The target is a heavy metal transport/detoxification protein from Clostridium, possibly a single domain of it. The site spans a helical face and neighbouring strands, mixing exposed hydrophobic side chains with histidines and charged residues.

Target sequence: MKKKLTIDGMSCMHCVNRVYHALMNISEVTSVDIDLKTQIAFLESNKTIDDDIIKSAISNVGYKVTEIEKIYV

The binder is an antibody Fv, which starts as: VH: EVQLVQSGAEVKKPGESLKISCKGSGYTSRAYLVGWVRQMPGKGLEWMGMINPHDGDTYYSEKFKVQVTISADKSISTAYLQWSSLKASDTAMYYCARSTLPNLFAYIYWGQGTLVTVSS VL: DIVMTQTPLSLSVTPGQPASISCRSSQSLVDGYGFTYLHWYLQKPGQSPQLLIYEASNRASGVPDRFSGSGSGTDFTLKISRVEAEDVGVYYCMQSAQYSYTFGQGTKVEIK

Predicted complex (target, then binder):
């Protein structure tokens, strides 16, 4: 399962580091990659993750998920 | 596997310009930083600065910010360190280093170094 | 700039004995999110530096478990439980808590 996250407030590499670890701490997540310039995180997981879990993980480190898009492969 | 290959050793005279390179290969992450580290003969490591190659944002040590220019060409995965006018005190080994996820702030990959000798 | 102070600057160690290196920073290396920006590198003779420990206590891939890091705030320690001949070189701490990253002076470890 793959999701594309648009994250508001992620303006520096420290922000990228915080977002990366917040998402990787979600137990079903297997991979995260982040593009700072577009403020997009790409998330892969073994199972579907509730969007509210993703939103909460990001808000806990001071940022906001504004869009979640499921990517069909 | 990530590998960093630096340009070859340089012998220069004071006042000459120089641009040395650090070419990366094998990375798959969109988030990485390339740093430059100086080591004068018999001395310790000194951080000079770094660049985010995707947007060109650069960060300099205060000591080096007027002495060198750091740049990158993301289309060929290459970072550069450049002097407009070399001094004998620039004689040193210069390393490039890369940080990437999961450790954006620790240099996990290092180039082989470029020895720069500046003498009249 | 954050000043990084290593002690000792030199160690001569009998093979098989432990070694301990201290690194002290002029200000805290822990951010408001709990991340610690202190890292340890080894430069073996004639080689490029290599990462040993990141974020105070995490061993980099391929680093033997005889290396361990500890500490928080401003005081950090690298320990080698049993020094081997391949461990000789200069050990550096580095902070990346703020731009103008800084290294400690280095600690030369050699076998006597």
């Amino acid at each position: 399962m793959k999701k594309k996250l648009t994250i508001d407030g992620m303006s520096c590499m420290h922000c990228v580091n915080r977002v990366y670890h917040a998402l990787m701490n979600i137990s079903e997540v297997t991979s995260v990659d982040i593009d700072l310039k577009t403020q997009i995180a790409f998330l892969e997981s073994n199972k579907t993750i509730d969007d509210d879990i993703i939103k909460s993980a990001i808000s806990n480190v001071g940022y906001k998920v504004t869009e979640i898009e499921k990517i069909y492969v | 596997e990530v590998q960093l290959v630096q340009s070859g050793a340089e012998v220069k005279k004071p006042g000459e310009s120089l641009k040395i390179s650090c070419k990366g290969s094998g990375y798959t992450s969109r988030a990485y930083l390339v740093g430059w580290v100086r080591q004068m003969p018999g001395k310790g490591l000194e951080w000079m600065g770094m660049i985010n190659p995707h947007d060109g944002d650069t960060y300099y040590s205060e000591k080096f910010k007027v002495q060198v220019t750091i740049s990158a060409d993301k289309s060929i995965s290459t970072a550069y360190l450049q002097w407009s006018s070399l001094k004998a005190s620039d004689t040193a080994m210069y390393y490039c280093a890369r940080s990437t996820l999961p450790n954006l702030f620790a240099y996990i990959y290092w180039g082989q170094g470029t020895l720069v000798t500046v003498s009249s | 700039d954050i000043v990084m102070t290593q002690t000792p600057l030199s160690l001569s160690v009998t093979p098989g004995q432990p070694a301990s290196i201290s690194c002290r920073s002029s200000q805290s290396l822990v951010d408001g999110y709990g991340f610690t920006y202190l890292h340890w590198y080894l430069q073996k003779p004639g080689q490029s530096p290599q990462l040993l420990i990141y974020e105070a206590s995490n061993r980099a891939s391929g680093v033997p478990d005889r290396f361990s890091g500890s500490g928080s705030g401003t005081d950090f320690t690298l320990k080698i439980s049993r020094v081997e001949a391949e461990d000789v070189g200069v050990y550096y701490c580095m902070q990346s808590a703020q731009y103008s990253y800084t290294f400690g002076q280095g600690t030369k470890v050699e076998i006597k």

The prefixes H: and L: mark its heavy and light chains, and unprefixed residues belong to the target. Numbering runs sequentially along each chain, with no antibody scheme. Every structure and binding effect here is computed, and nothing has been measured.

At the outset, the third heavy loop lies against the target from M13 to H21, the first heavy loop reaches D33, D35 and F42, and the first light loop gathers around R18. Each variant is made from the parent, the best design so far, and its mutations carry forward only if it becomes the new parent.

## Leucine at H:105

What happens when H:F105L trades an aromatic ring for a smaller, branched side chain? The mutation is expected to help, and this variant becomes the parent.

Leucine sits against M13, H14 and N17, just as phenylalanine does. The differences lie elsewhere: H:A31 and H:H54 meet L36, L:S96 gains a backbone hydrogen bond to H14, and H:K74 no longer sits near the like-charged K37, though H:L104 loses N17. The smaller residue may let the whole interface settle differently.

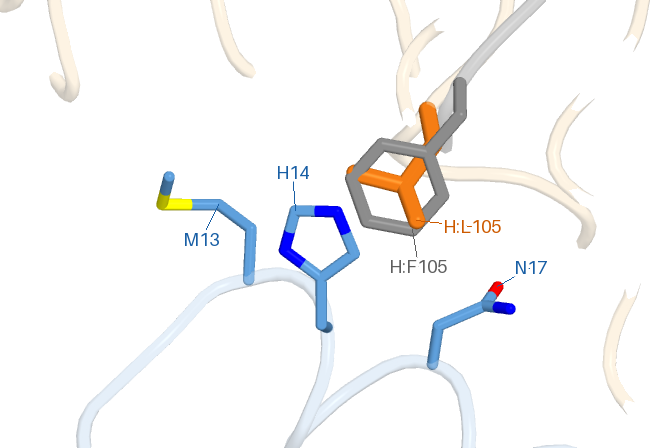
H:F105L with the old side chain in gray, the new one in orange, and target residues M13, H14 and N17 in blue. Only one of the repeated predictions is pictured each time, with dashes for its possible hydrogen bonds; the text counts only contacts that most of the models share.

## Lysine at H:102

How does the same loop respond to H:P102K? This is expected to help too, so the lysine joins the parent.

Both residues rest on Y20 and make a backbone hydrogen bond to H21, so the local contacts do not explain the gain. Elsewhere, H:D55 reaches K37, H:L104 reaches M13 and L:Y33 reaches N60, while H:H54 leaves L36. Releasing proline's constraint on the backbone may permit these adjustments.

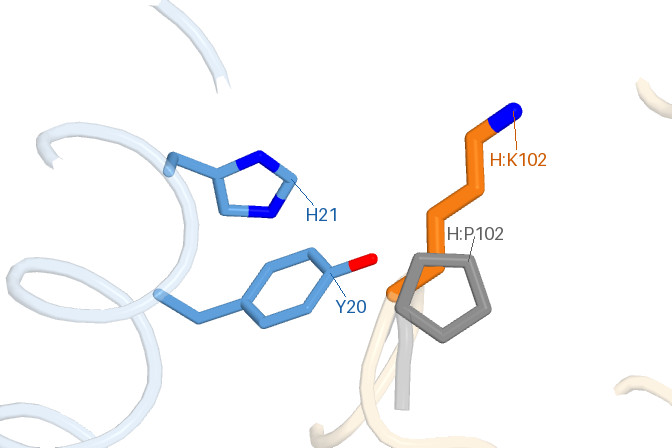
H:P102K beside target residues Y20 and H21.

## Around H14 and R18

What would you expect from H:L105Y/L:D31N/L:Y37P? Together they are expected to hurt badly.

The variant has no reliable modelled pose, so we can reason only from the parent. There, H:L105 covers M13, H14 and N17, L:D31 forms a salt bridge with R18, and L:Y37 lies against H14. Added bulk, a lost charge and a proline could each be responsible.

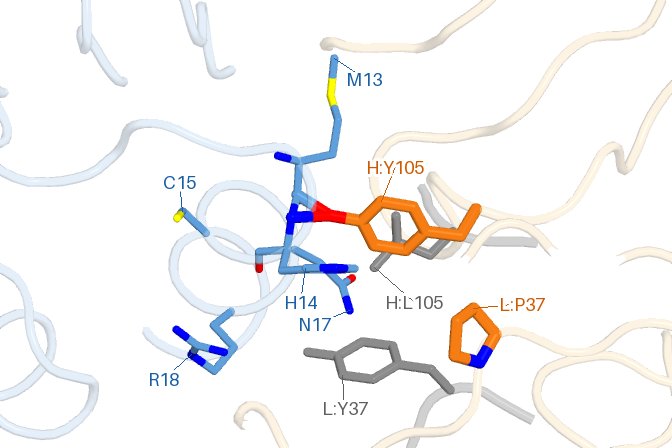
H:L105Y/L:Y37P near target residues M13, H14, N17 and R18.

## Glycine at H:52

Does removing a side chain from the second heavy loop, as H:N52G does, make a difference? Yes, it is expected to hurt.

The asparagine only grazes M13 and L36. Glycine makes no lasting contact, and nearby H:D55 loses its hold on K37. Because glycine frees the backbone, a looser loop is a plausible cause.

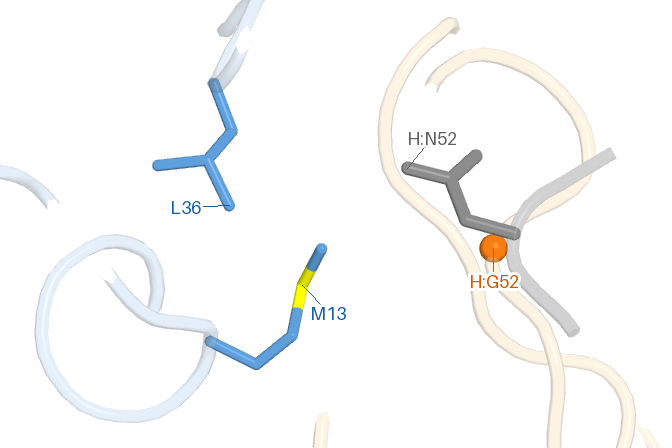
H:N52G with target residues M13 and L36.

## Mutations in three loops

How does H:S29K/H:Y59F/L:F35P fare? On balance, it is expected to hurt.

Phenylalanine at H:59 turns a faint touch on M13 into packing, while lysine at H:29 gives up a marginal contact with D33. In the first light loop, a ring lying on R18 and H21 gives way to a proline that merely brushes N17. That loss looks the likeliest cause, although this variant cannot isolate it.

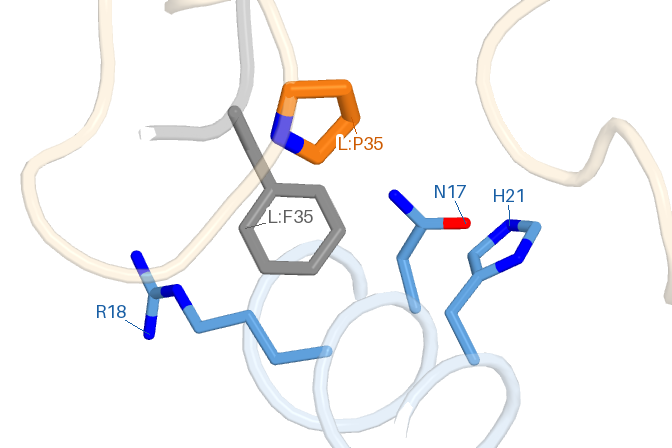
L:F35P beside target residues N17, R18 and H21.

## Two histidines and an isoleucine

Where does H:R30H/H:L104I/L:Y37H take the design? The combination is expected to hurt severely.

No dependable pose emerges. In the parent, H:R30 lies along D33, I34, D35 and F42 and forms salt bridges with both aspartates, H:L104 covers M13 and V16, and L:Y37 meets H14. The strand and helix contacts are altered at once, so we cannot assign the blame.

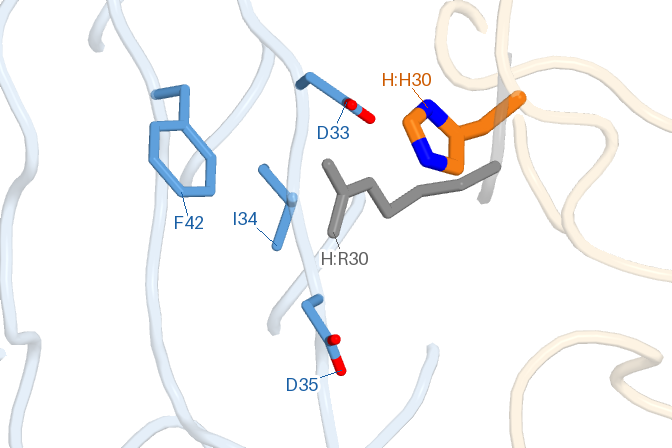
H:R30H with target residues D33, I34, D35 and F42.

## Isoleucine at L:99

What does L:Y99I do in the third light loop? It is expected to make little difference, and the parent stays.

Tyrosine touches M13 and H14 and hydrogen bonds to the backbone of M13. Isoleucine keeps only the packing on M13, which suggests that the hydrogen bond and the H14 contact are dispensable here.

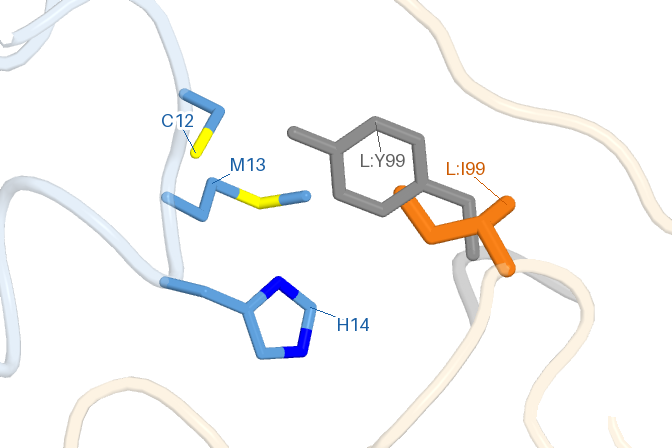
L:Y99I next to target residues C12, M13 and H14.

## Alanine at L:35

And if L:F35A cuts a ring back to a methyl group? That is expected to hurt.

Phenylalanine lies against R18 and H21, whereas alanine holds no steady contact with the target. An aromatic face suits the flat groups of arginine and histidine, and its removal probably also contributes to the earlier result with proline here.

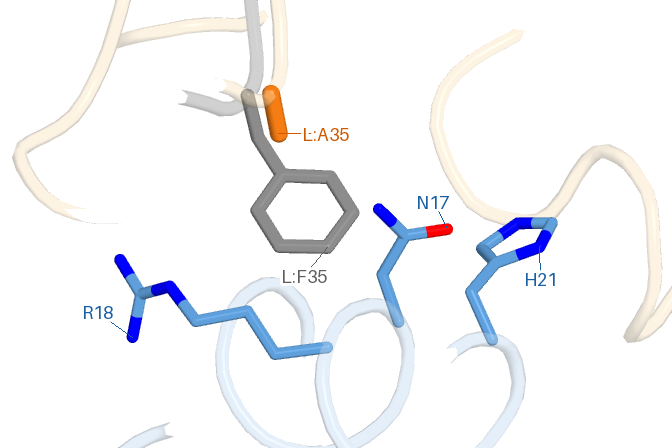
L:F35A facing target residues N17, R18 and H21.

## Tyrosine at L:31

What comes of exchanging a charge for a ring with L:D31Y? The exchange is expected to hurt a great deal.

Aspartate forms a salt bridge with R18. Tyrosine instead packs against H14 and R18, and L:Y37 gains packing and a hydrogen bond with N17. The added contacts apparently cannot make up for the lost charge pair, so touching more of the target need not improve a design.

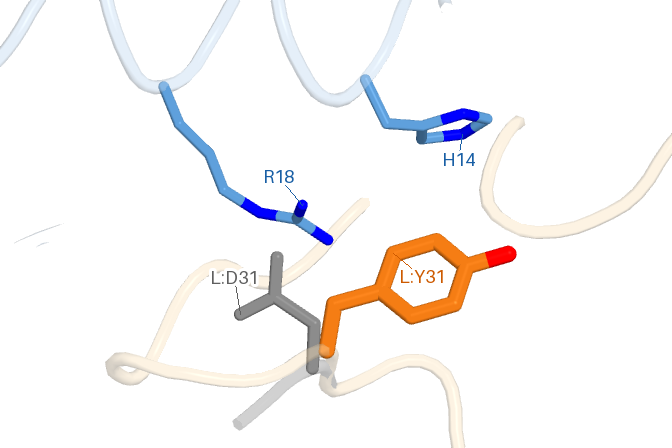
L:D31Y with target residues H14 and R18.

## Changes at H:31, H:101 and L:98

How would you judge H:A31L/H:L101F/L:Q98H? This set is expected to hurt substantially.

H:31 shifts its contact from L36 to V16. Phenylalanine at H:101 keeps Y20 but loses leucine's contacts with D33 and I34, and L:98 loses a faint touch on H14. Withdrawal from the stretch between D33 and L36 may be the cost, but no single mutation is tested alone.

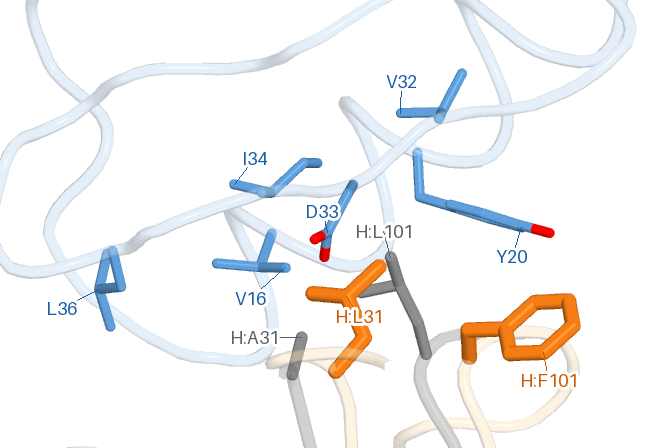
H:A31L/H:L101F among target residues V16, Y20, D33, I34 and L36.

## Phenylalanine at L:99

Does the hydroxyl removed by L:Y99F matter? Predicted binding is about unchanged, and the parent is kept.

The hydrogen bond to the M13 backbone and the packing on H14 disappear, leaving a ring that only skims M13. As with isoleucine, tyrosine's particular contacts seem to add little.

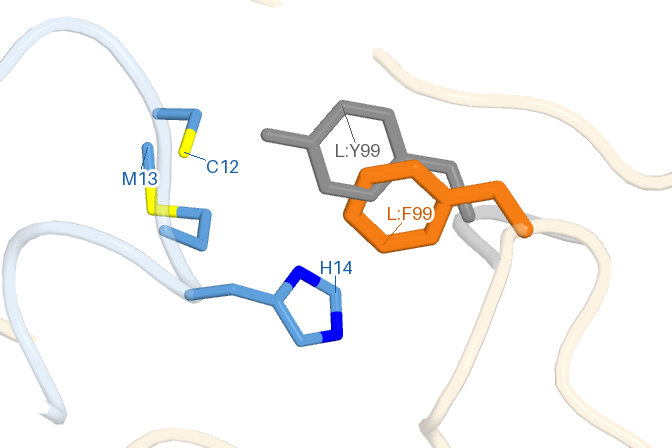
L:Y99F beside target residues C12, M13 and H14.

## Histidine at L:37

What does L:Y37H do on its own? It is expected to hurt sharply.

Both rings pack against H14, so the contacts do not account for the difference. The smaller, more polar histidine may fill the space less well. This mutation alone could be enough to explain the earlier triple variant that contains it.

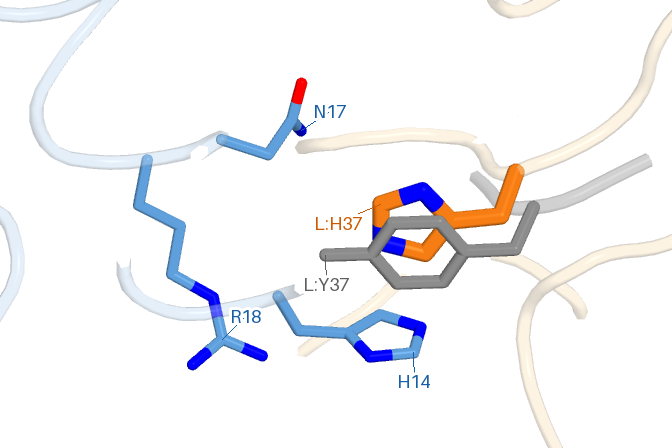
L:Y37H near target residues H14, N17 and R18.

## Changes at H:30, H:102 and L:35

What follows when H:R30V/H:K102I/L:F35Y removes two positive charges and adds a hydroxyl? The mutations are expected to hurt greatly.

The variant cannot be placed on the target with confidence. At stake are the salt bridges of H:R30, the contacts of H:K102 with Y20 and H21, and the fit of L:F35 against R18 and H21. Which matters most remains unresolved.

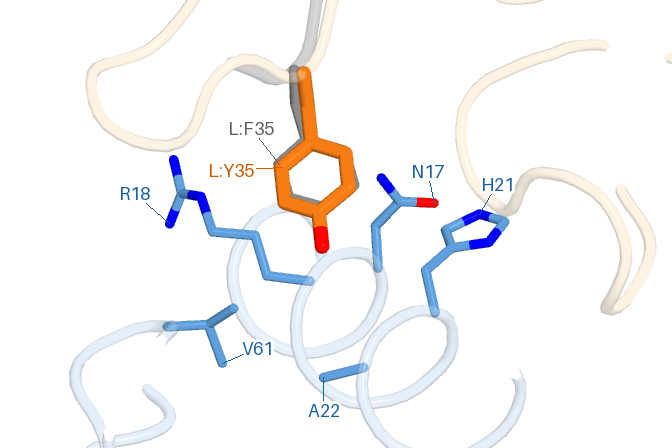
L:F35Y with target residues N17, R18, H21, A22 and V61.

## Threonine at H:104

How does the third heavy loop take the smaller, polar residue of H:L104T? This one is expected to hurt badly.

Leucine covers the hydrophobic M13 and V16, while threonine makes only glancing contact with N17 and H21. H:L105 also loses N17, and L:Y33 loses N60. The leucine therefore seems to be an anchor that helps position both chains.

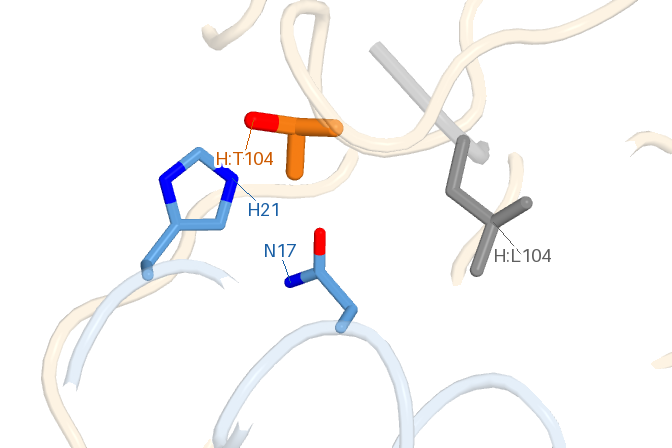
H:L104T near target residues N17 and H21, with the old binder laid onto the new pose.

## Changes at H:30, H:52 and L:99

What is the net effect of H:R30I/H:N52I/L:Y99Q? It is expected neither to help nor to hurt, so the parent stands.

Isoleucine at H:30 loses the salt bridges and F42, but still lies along D33, I34 and D35 and makes a backbone hydrogen bond to D33. H:I52 now packs against M13, which L:Q99 scarcely reaches. Either the arginine's charge is dispensable, or gains elsewhere offset its loss.

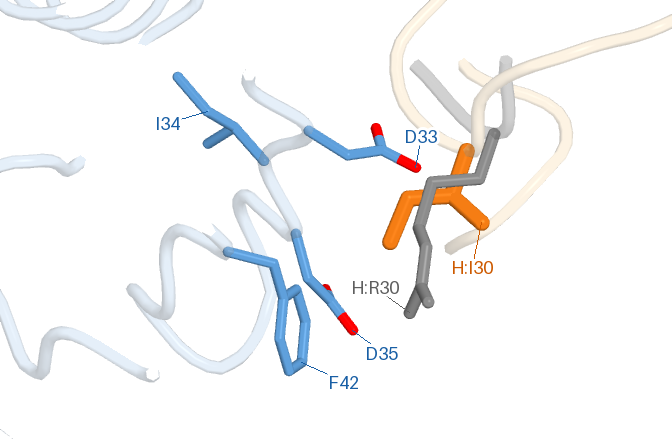
H:R30I along target residues D33, I34, D35 and F42.

## Tryptophan at H:102

What about a large aromatic residue, as in H:K102W? It is expected to hurt severely.

Lysine rests on Y20 with its backbone bonded to H21, but tryptophan yields no trustworthy pose to compare. Since proline and lysine both fit here, the broad, rigid ring may simply be too large.

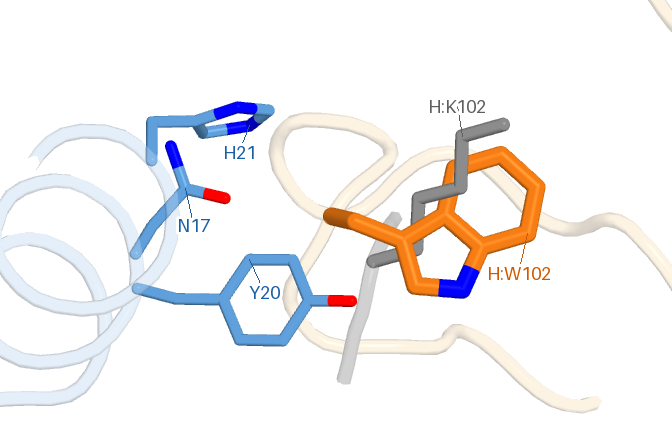
H:K102W beside target residues N17, Y20 and H21.

## Changes at H:31, H:52 and L:99

Which way does H:A31F/H:N52Q/L:Y99L go? It is expected to help, and all three mutations enter the parent.

Phenylalanine at H:31 keeps alanine's contact with L36 and adds V16, spanning two hydrophobic residues. Glutamine at H:52 has no stable target contact, and leucine at L:99 retains only the packing on M13. H:D55 comes near the like-charged D35, a possible cost. The new ring is a plausible source of the gain, but this variant alone cannot show that.

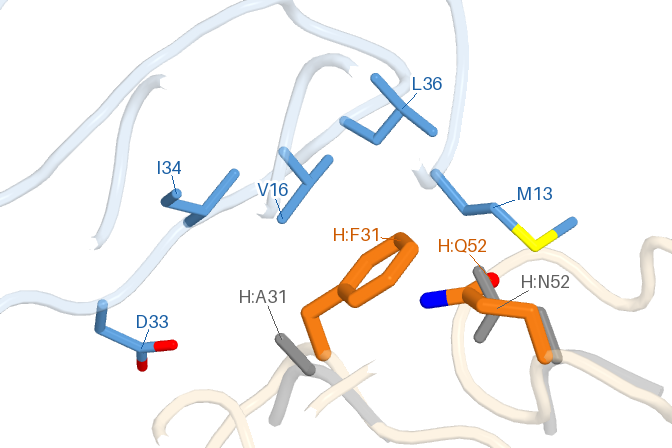
H:A31F/H:N52Q with target residues M13, V16, D33, I34 and L36.

## Alanine at H:31

What if H:F31A restores alanine and leaves the other two mutations in place? The reversal is expected to hurt, so phenylalanine stays.

Alanine loses the packing on V16 and L36 and only grazes D33 and I34. H:R30 gains a salt bridge with D35, while H:L104 loses N17. This isolates a contribution from the phenylalanine, probably through covering hydrophobic surface.

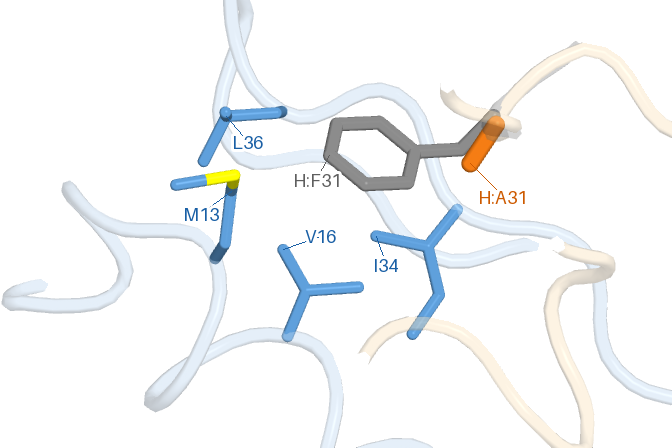
H:F31A near target residues M13, V16, I34 and L36.

## What the target wants

The best design carries H:A31F/H:N52Q/H:P102K/H:F105L/L:Y99L. It is predicted to be far better than the start, with a confidently modelled interface.

Its sequence is: VH: EVQLVQSGAEVKKPGESLKISCKGSGYTSRFYLVGWVRQMPGKGLEWMGMIQPHDGDTYYSEKFKVQVTISADKSISTAYLQWSSLKASDTAMYYCARSTLKNLLAYIYWGQGTLVTVSS VL: DIVMTQTPLSLSVTPGQPASISCRSSQSLVDGYGFTYLHWYLQKPGQSPQLLIYEASNRASGVPDRFSGSGSGTDFTLKISRVEAEDVGVYYCMQSAQLSYTFGQGTKVEIK

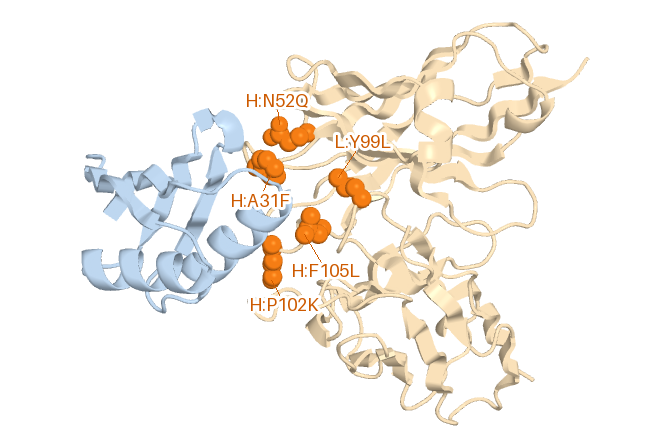
The final complex, with the target in pale blue, the binder in pale orange and the side chains that differ from the start as orange spheres.

The predictions favor a closely fitted hydrophobic centre: phenylalanine at H:31 across V16 and L36, and leucines at H:104 and H:105 against the helix from M13 to N17. Beside them, H:L101 and H:K102 lie on Y20, with lysine preferred to proline or tryptophan at H:102.

On the light chain, they favor aspartate at L:31 to pair with R18, an aromatic ring at L:35 against R18 and H21, and tyrosine at L:37 against H14. L:99 accepts several side chains, and H:30 can give up its salt bridges in at least one combination that keeps its packing along the strand.

The changes to avoid, by these predictions, are glycine at H:52, a very bulky ring at H:102, a small polar residue at H:104, histidine at L:37, removing the ring at L:35, and trading the charge at L:31 for extra packing.